Nanobody variants against a ribbon-helix-helix protein

The surface covered by the binder was mostly helical, with a short loop between helices and a stretch of the tail near the C-terminus. It mixed acidic and basic side chains with nonpolar patches. The target was a ribbon-helix-helix domain-containing protein from Alphaproteobacteria, possibly one domain of it, and the binder was a 125-residue nanobody. All structures and effects on binding described here came from a structure prediction model and are presumably reasonable estimates, but none was measured.

Target sequence: MMCRILTRREHDRFLKVTRSIRIAGHSTSIRLEAAFWETLDDMATVEGVPRARLIEQLHYEAVERHGVATSLASMLRTVCLLYQQEKIRAAPSTAEAGLIRN

Starting binder: EVQLLESGGGLVQPGGSLRLSCAASGRTGNPIAMGWFRQAPGKGREFVATIRLLFGRTYYGDSVKGRFTISRDNSKNTAYLQMNSLRAEDTAVYYCAAGGLFSRNVRDERSMAYWGQGTQVTVSS

Here is the predicted structure of the unmutated complex.
């Protein structure tokens, strides 16, 4: 049985997209699957800032926390995952939303 | 896990000012939002103010807007609530609260993962 996220209509979300972003005056290329770019756009909307500004600030926060042994792309994917988990926890708007199991 | 260390409460006359502080510490990552909720005797918990830590965006309850100011010091992982023009109805226990990663609704106490022990604020002649 194929789950919904692996249907033919979802395969474009696995397409890798490269974008150039300036961070602290340096041009940096970031390659992420399209689903992560969509998630970063949603996060930027929540924070009320452009996507490039969000990524710059996330990079700065990662450097300051001493946990920055990982690539920028890996950090952004992890942040996107954590964001989606929080969004799901905050999202049940109807009494029966939790009946759909994952 | 995050521990919230609160300070700054007390007794003050109407029209006076107080500043509350809340310092976050712990082994996990920093919270992404911090703020205060308050509870007067016999009432439910009321949203007071929050600040999103990544870009400093602030949110205020209608009853305190214009009188209270929330701010932060990133280097100390500390939020401050400056309370001016205090009134008797501001008397309550003020609880510092912190949201986990990317709490979307920072006005809602259900979005807050960590809570302080509470600080009494009393506004009385």
């Amino acid at each position: 049985m194929m789950c919904r996220i692996l249907t033919r209509r979802e395969h474009d979300r696995f397409l890798k997209v490269t974008r150039s972003i300036r961070i602290a005056g340096h041009s940096t290329s970031i390659r992420l699957e399209a689903a992560f770019w969509e998630t970063l756009d949603d996060m930027a909307t929540v924070e009320g800032v452009p996507r490039a500004r969000l990524i710059e600030q996330l990079h700065y926060e990662a450097v300051e926390r001493h946990g920055v042994a990982t690539s920028l792309a890996s950090m952004l994917r992890t942040v996107c995952l954590l964001y989606q988990q929080e969004k799901i926890r905050a999202a049940p708007s109807t009494a029966e939303a939790g009946l759909i199991r994952n | 896990e995050v521990q919230l260390l609160e300070s700054g409460g007390g007794l003050v006359q109407p029209g006076g000012s107080l500043r509350l502080s809340c310092a976050a510490s712990g082994r996990t990552g920093n919270p992404i939002a911090m703020g205060w909720f308050r509870q007067a005797p016999g009432k439910g918990r009321e949203f007071v103010a929050t600040i999103r830590l990544l870009f400093g965006r602030t949110y205020y309850g209608d009853s305190v807007k214009g009188r209270f100011t929330i701010s932060r010091d990133n280097s100390k992982n500390t939020a401050y609530l400056q309370m001016n023009s205090l009134r008797a109805e501001d008397t309550a226990v003020y609880y510092c609260a912190a949201g986990g990663l990317f709490s979307r609704n920072v006005r809602d106490e259900r979005s807050m993962a960590y809570w302080g022990q509470g600080t009494q604020v009393t506004v009385s002649s």

Numbering runs sequentially along each chain, without an antibody scheme. At the start, the binder's CDR2 supplied most of the contacts. Its Arg52 formed a salt bridge with target Glu47, while its Leu54 and Phe55 lay against that glutamate and the neighboring helix. In CDR3, Arg104 paired with target Asp42 and rested on Val46. Each variant was made from the best design so far, called the working design, and compared with it. All mutations were in the binder.

The p.Leu53Arg variant was predicted to lose affinity. Leu53, in CDR2, had no consistent contact with the target, and with arginine there the model could not place the binder reliably. The contacts left the loss unexplained, and the starting sequence remained the working design.

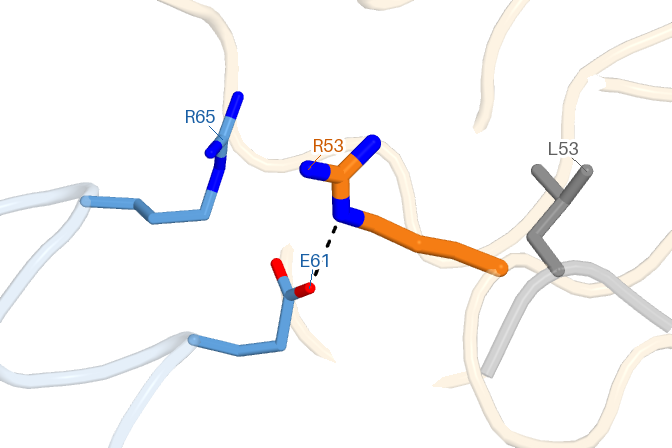
Binder mutation p.Leu53Arg near target Glu61 and Arg65, with the old side chain in gray, the new one in orange and target residues in blue. Dashes in these pictures mark polar contacts in a single prediction; the discussion ignores those that don't recur across predictions.

In the p.Phe102Gly variant, the binder's predicted hold on the target was stronger. This CDR3 phenylalanine had only grazed target Tyr83 and Glu86, and glycine made similarly light contact with those residues and Lys87. Since the ring contributed little packing, removing it may have relieved crowding or let the loop bend more comfortably. This became the working design.

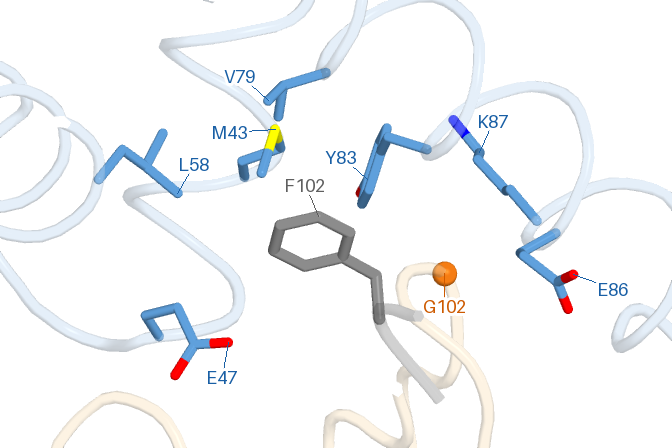
Binder mutation p.Phe102Gly with surrounding target residues, including Tyr83, Glu86 and Lys87.

For p.Leu53Arg on this new background, the prediction was a setback. Where leucine had made no lasting contact, arginine formed a salt bridge with target Glu61. The charges were complementary, so the contact alone did not account for the decline. Leu53 was retained.

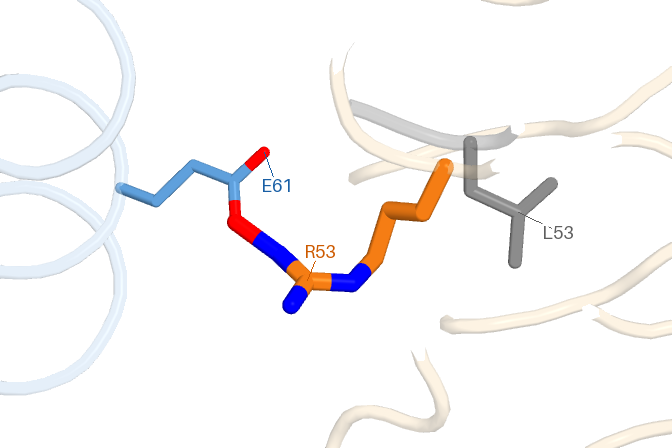
Binder mutation p.Leu53Arg beside target Glu61.

The combination p.Ile32Gln/p.Phe55Ala/p.Leu101Phe strongly disfavored binding in the model, leaving no dependable pose. In CDR1, Ile32 had brushed target Glu47. Phe55 had packed against target Glu47, Val49, Arg53, Leu54 and Gln57, and Leu101 in CDR3 against target Leu82, Tyr83 and Glu86. Stripping one packing side chain while enlarging another could have spoiled the fit, but no mutation could be singled out, and none was kept.

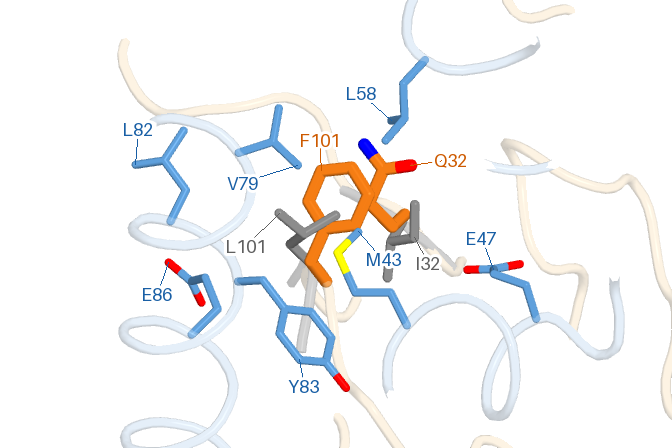
Binder mutations p.Leu101Phe and p.Ile32Gln, laid onto the earlier design's pose, with target residues including Glu47, Leu82 and Tyr83.

The p.Gly102Pro variant lost predicted affinity. Proline packed against target Tyr83 and Lys87, which glycine had only skimmed, but the binder shifted and its Leu101 came away from target Leu82. Even the easing of a like-charge approach between binder Arg104 and target Lys87 did not compensate. Proline's ring restricts the backbone and may have excluded a loop shape open to glycine, which stayed.

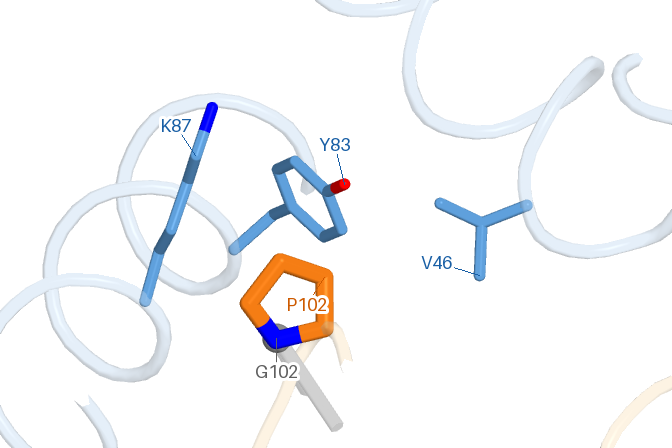
Binder mutation p.Gly102Pro near target Val46, Tyr83 and Lys87, with the old binder laid onto the new pose.

With p.Arg52Tyr/p.Gly102His/p.Arg104Ile, the modelled hold was much weaker, and no reliable placement emerged. The variant removed the salt bridges from binder Arg52 to target Glu47 and from binder Arg104 to target Asp42, along with the latter arginine's hydrogen bond to target Tyr83. It also put a ring back at position 102. Any of these might have contributed, and the set was dropped.

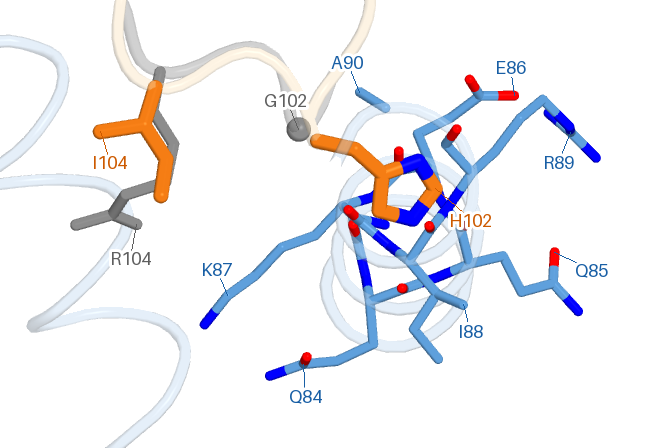
Binder mutations p.Arg104Ile and p.Gly102His, laid onto the earlier design's pose, beside target residues Tyr83 through Ala90.

The computed result for p.Gly100Thr was a neutral change. This CDR3 glycine had lightly touched target Glu86, and threonine formed a hydrogen bond to it. Such a bond can be worth little when it replaces bonds to water, which may explain the lack of benefit. The working design kept glycine.

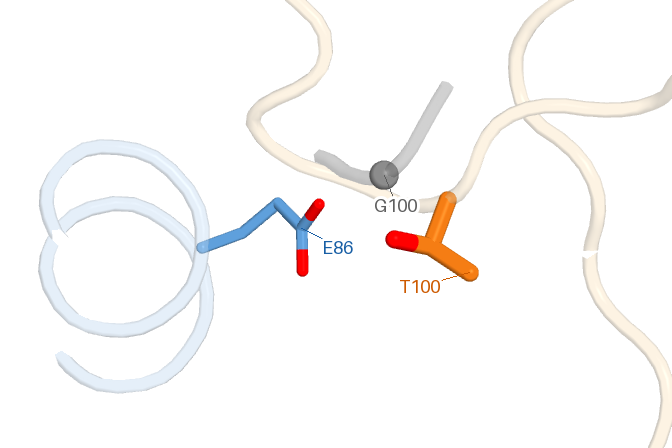
Binder mutation p.Gly100Thr beside target Glu86.

Together, p.Ile32His/p.Arg104Thr/p.Arg110Ile strongly favored predicted binding. Whereas Ile32 had grazed target Glu47, histidine packed against target Glu61 and hydrogen-bonded to it. Thr104 gave up arginine's salt bridge to target Asp42 and hydrogen bond to Tyr83, but nestled against target Val46, Tyr83 and Lys87 without bringing a positive charge near the lysine. Ile110, in CDR3, skimmed the target's tail from Arg89 to Pro92, where arginine had brushed only Ala90.

Elsewhere, binder Arg52 gained packing on target Val46, and binder Arg57 hydrogen-bonded to the backbone of target Thr45 and Val46, while binder Leu101 lost its packing on target Leu82 and Tyr83. Better pairing at Glu61 and less repulsion at Lys87 were plausible contributors, though the credit could not be divided. All three mutations entered the working design.

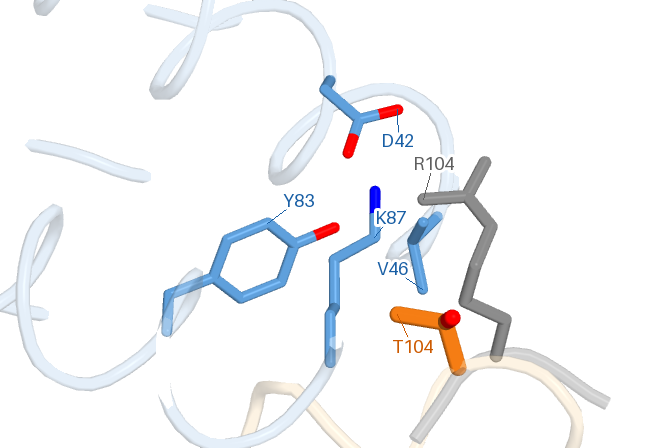
Binder mutation p.Arg104Thr with target Asp42, Val46, Tyr83 and Lys87.

Made on this working design, the p.Leu53Arg variant was expected to lose affinity. Arginine again reached target Glu61 from a position that had lacked regular contact, but it also came close to the like-charged target Arg65. CDR2 gained contacts around target Val46 and Glu47, while CDR3 lost hydrogen bonds to target Glu86 and Arg89. Because arginine fared worse on every background, leucine may have been supporting the shape of CDR2 itself. It stayed in place.

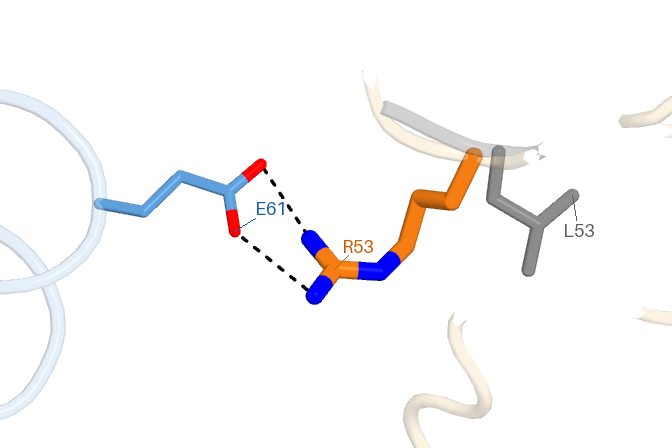
Binder mutation p.Leu53Arg and target Glu61.

In the p.Phe55Leu variant, the predicted hold was far weaker, and the model settled on no trustworthy pose. Phenylalanine had spanned target Glu47, Val49, Arg53, Leu54 and Gln57. Leucine is also hydrophobic, so this patch probably needed the reach and flat face of the ring. The result was consistent with the earlier variant containing alanine here, and Phe55 was retained.

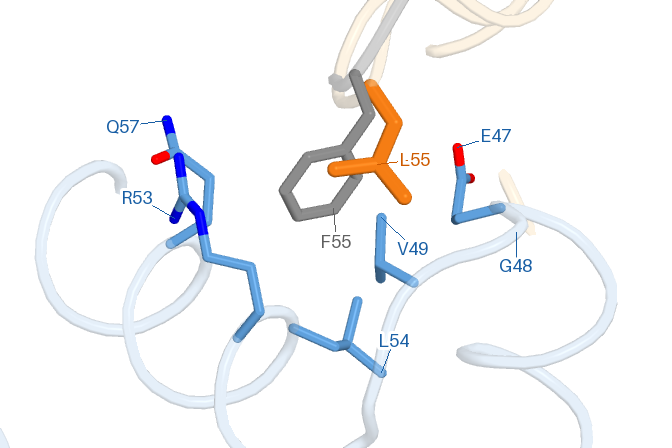
Binder mutation p.Phe55Leu, laid onto the earlier design's pose, with target Glu47, Gly48, Val49, Arg53, Leu54 and Gln57.

For p.His32Arg/p.Arg52Lys/p.Thr104Ala, the forecast was a large setback, with no credible pose. His32 had bonded to target Glu61, Arg52 had paired with target Glu47 and leaned on Val46, and Thr104 had packed against target Val46, Tyr83 and Lys87. Lysine preserves charge but lacks arginine's broad bonding group, arginine is longer than histidine, and alanine offers less surface than threonine. Their separate effects were unknown, and none was carried forward.

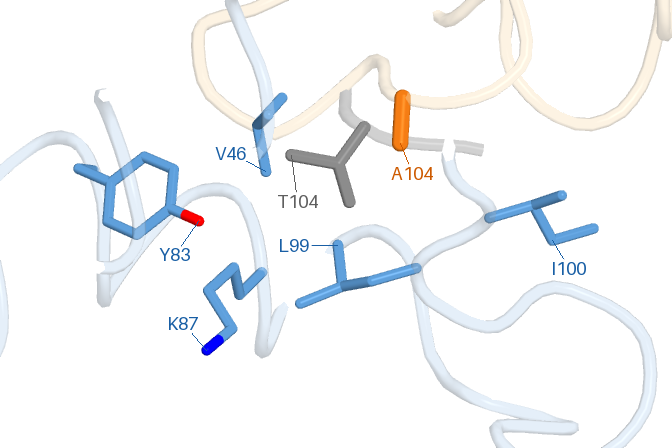
Binder mutation p.Thr104Ala with target residues including Val46, Tyr83 and Lys87.

Within CDR1, p.Gly29Asp had a neutral influence on predicted binding. Glycine had made no regular contact, and aspartate only brushed target Arg65, without forming a salt bridge. Binder Ser111 also lost its backbone hydrogen bond to target Arg89. The position seemed too peripheral for the opposite charges to help, and the working design was unchanged.

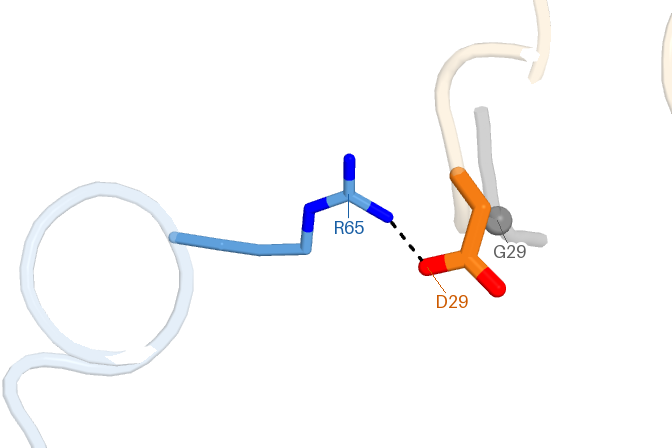
Binder mutation p.Gly29Asp near target Arg65.

The p.Gly100Thr variant of this working design kept about the same predicted affinity. Here glycine had a backbone hydrogen bond to target Glu86, whereas threonine made only glancing contact. Binder Ser103 lost its bond to the same glutamate, and binder Ile110 gained a backbone bond to target Arg89. CDR3 appeared able to trade polar contacts at little cost, and the mutation was not adopted.

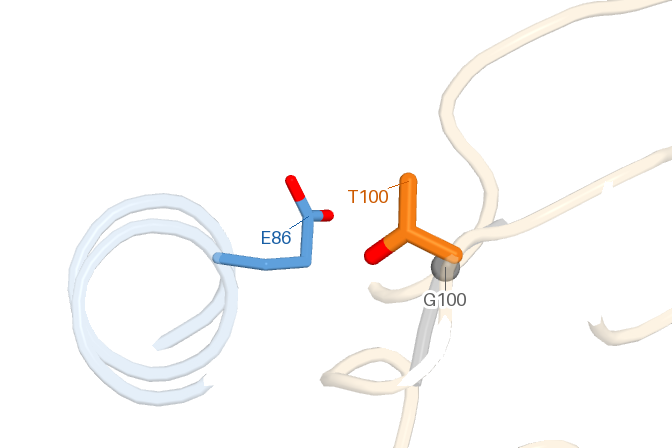
Binder mutation p.Gly100Thr and target Glu86.

In the p.His32Asp variant, the computed hold was much weaker. Histidine's packing and hydrogen bond at target Glu61 disappeared, and aspartate ended up near target Glu47, another negative charge. The binder shifted, losing the bonds from its Arg57 to the target backbone and from its Gly100 to target Glu86, which new packing by its Leu54 and Leu101 did not offset. An acid was presumably ill suited to a site near these glutamates, and His32 stayed.

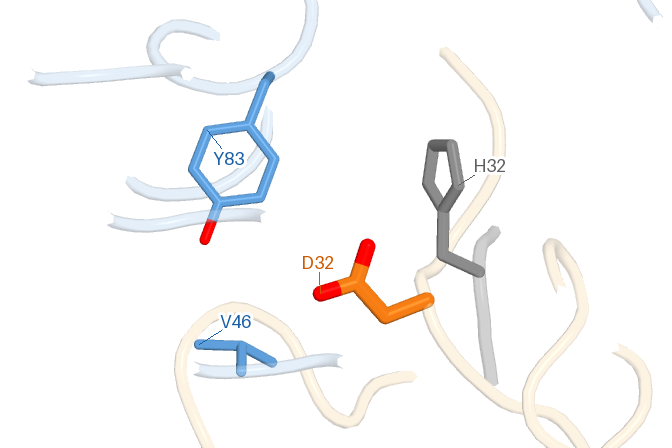
Binder mutation p.His32Asp with target Val46 and Tyr83, with the old binder laid onto the new pose.

For p.Ile110Gly, the model indicated a neutral change. Isoleucine's light contacts with the target's tail gave way to a backbone hydrogen bond with target Arg89. This suggested that the isoleucine side chain contributed little to the earlier gain, though removing the original arginine could still have mattered. The working design kept Ile110.

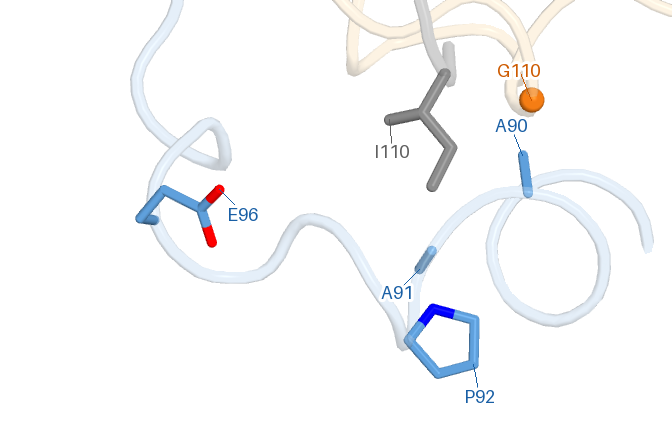
Binder mutation p.Ile110Gly near target Ala90, Ala91, Pro92 and Glu96.

Within CDR3, p.Leu101Asn strongly disfavored modelled binding, and the binder could no longer be positioned with confidence. Leucine had made only light contacts, with target Met43, Glu47, Leu58, Val79 and Tyr83, but these formed a largely nonpolar setting. Asparagine is similar in size, and its amide probably lacked suitable partners there. Leu101 was retained.

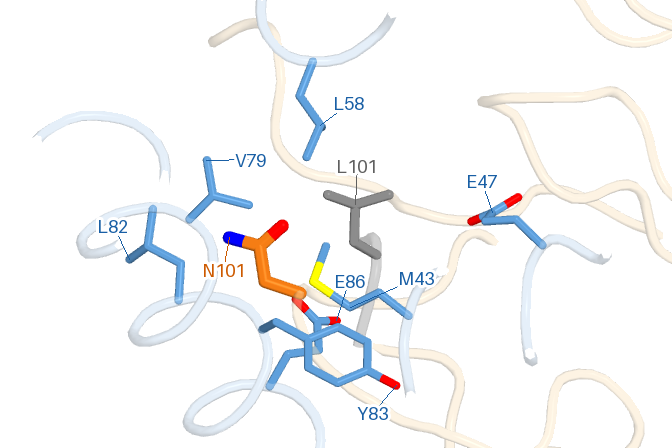
Binder mutation p.Leu101Asn, laid onto the earlier design's pose, among target residues including Met43, Leu58, Val79 and Tyr83.

The p.Arg57Gln variant was predicted to lose affinity. This CDR2 arginine had hydrogen-bonded to the backbone of target Thr45 and Val46, near the end of a helix, where exposed carbonyls suit a positive donor. The shorter, neutral glutamine made no sustained contact. Binder Leu54 and Leu101 gained some packing, but binder Arg52 left target Val46 and binder Gly100 lost its bond to target Glu86. Arg57 stayed.

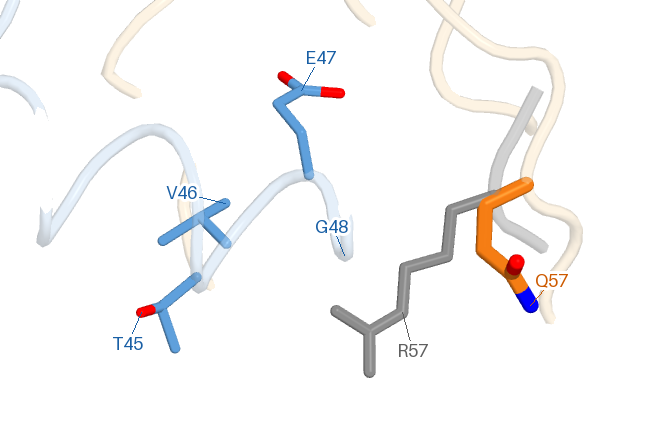
Binder mutation p.Arg57Gln beside target Thr45, Val46, Glu47 and Gly48.

With p.Asn30Ser/p.Gly102Tyr/p.Ile110Asn, the expected hold was far weaker. Serine lost the packing that Asn30, in CDR1, had made on target Arg65, and Asn110 only grazed target Ala90. Tyr102 packed against target Met43, Val46, Glu47 and Tyr83 and made a backbone bond to Tyr83. However, the pose moved, breaking the salt bridge from binder Arg52 to target Glu47 and the bond from binder Arg57 to target Thr45. Displacement by the tyrosine would fit the other results at position 102, but it was not tested alone. The set was not kept.

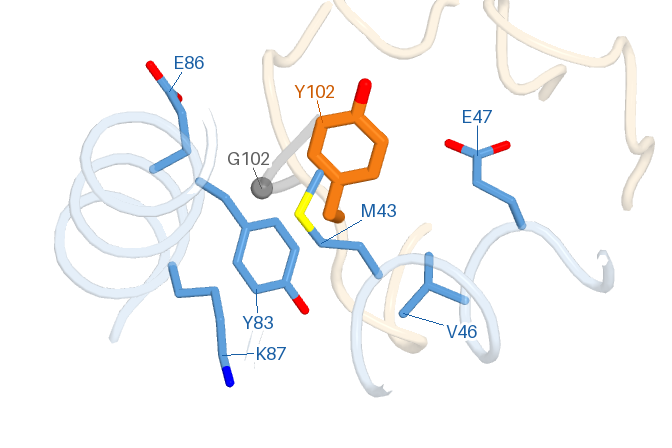
Binder mutation p.Gly102Tyr with target Met43, Val46, Glu47, Tyr83, Glu86 and Lys87.

The best design overall was p.Ile32His/p.Phe102Gly/p.Arg104Thr/p.Arg110Ile. Its predicted binding was far better than that of the starting design, although the modelled interface carried only moderate confidence.

Final binder: EVQLLESGGGLVQPGGSLRLSCAASGRTGNPHAMGWFRQAPGKGREFVATIRLLFGRTYYGDSVKGRFTISRDNSKNTAYLQMNSLRAEDTAVYYCAAGGLGSTNVRDEISMAYWGQGTQVTVSS

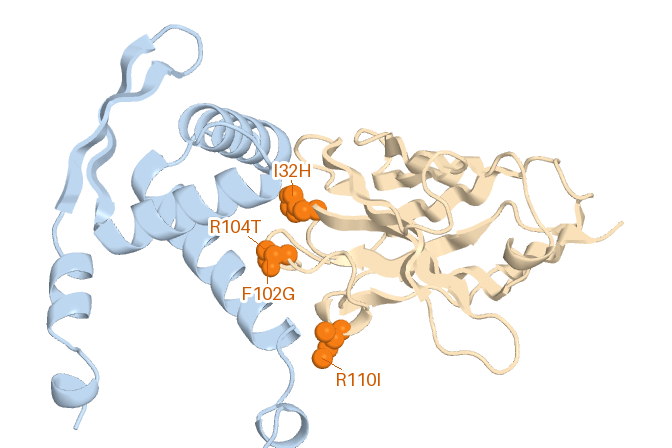
The whole final complex, with the target in pale blue, the binder in pale orange and side chains that differ from the start as orange spheres.

The predictions favored a binder with an aromatic ring at position 55 over the patch around target Val49 and Leu54, a nonpolar leucine at 101, and a long, positive donor at 57 for the backbone of target Thr45 and Val46. They also favored histidine at 32 against target Glu61 and flexible glycine at 102. Arg52 opposite target Glu47 and a small, uncharged Thr104 near target Tyr83 and Lys87 belonged to the preferred interface too, although neither was tested in isolation. Binder positions 29, 100 and 110 tolerated the single substitutions tried. The changes to avoid, by these predictions, were an acid at 32, arginine at 53, a smaller side chain at 55, a polar one at 101, glutamine at 57, and proline or probably any bulky ring at 102.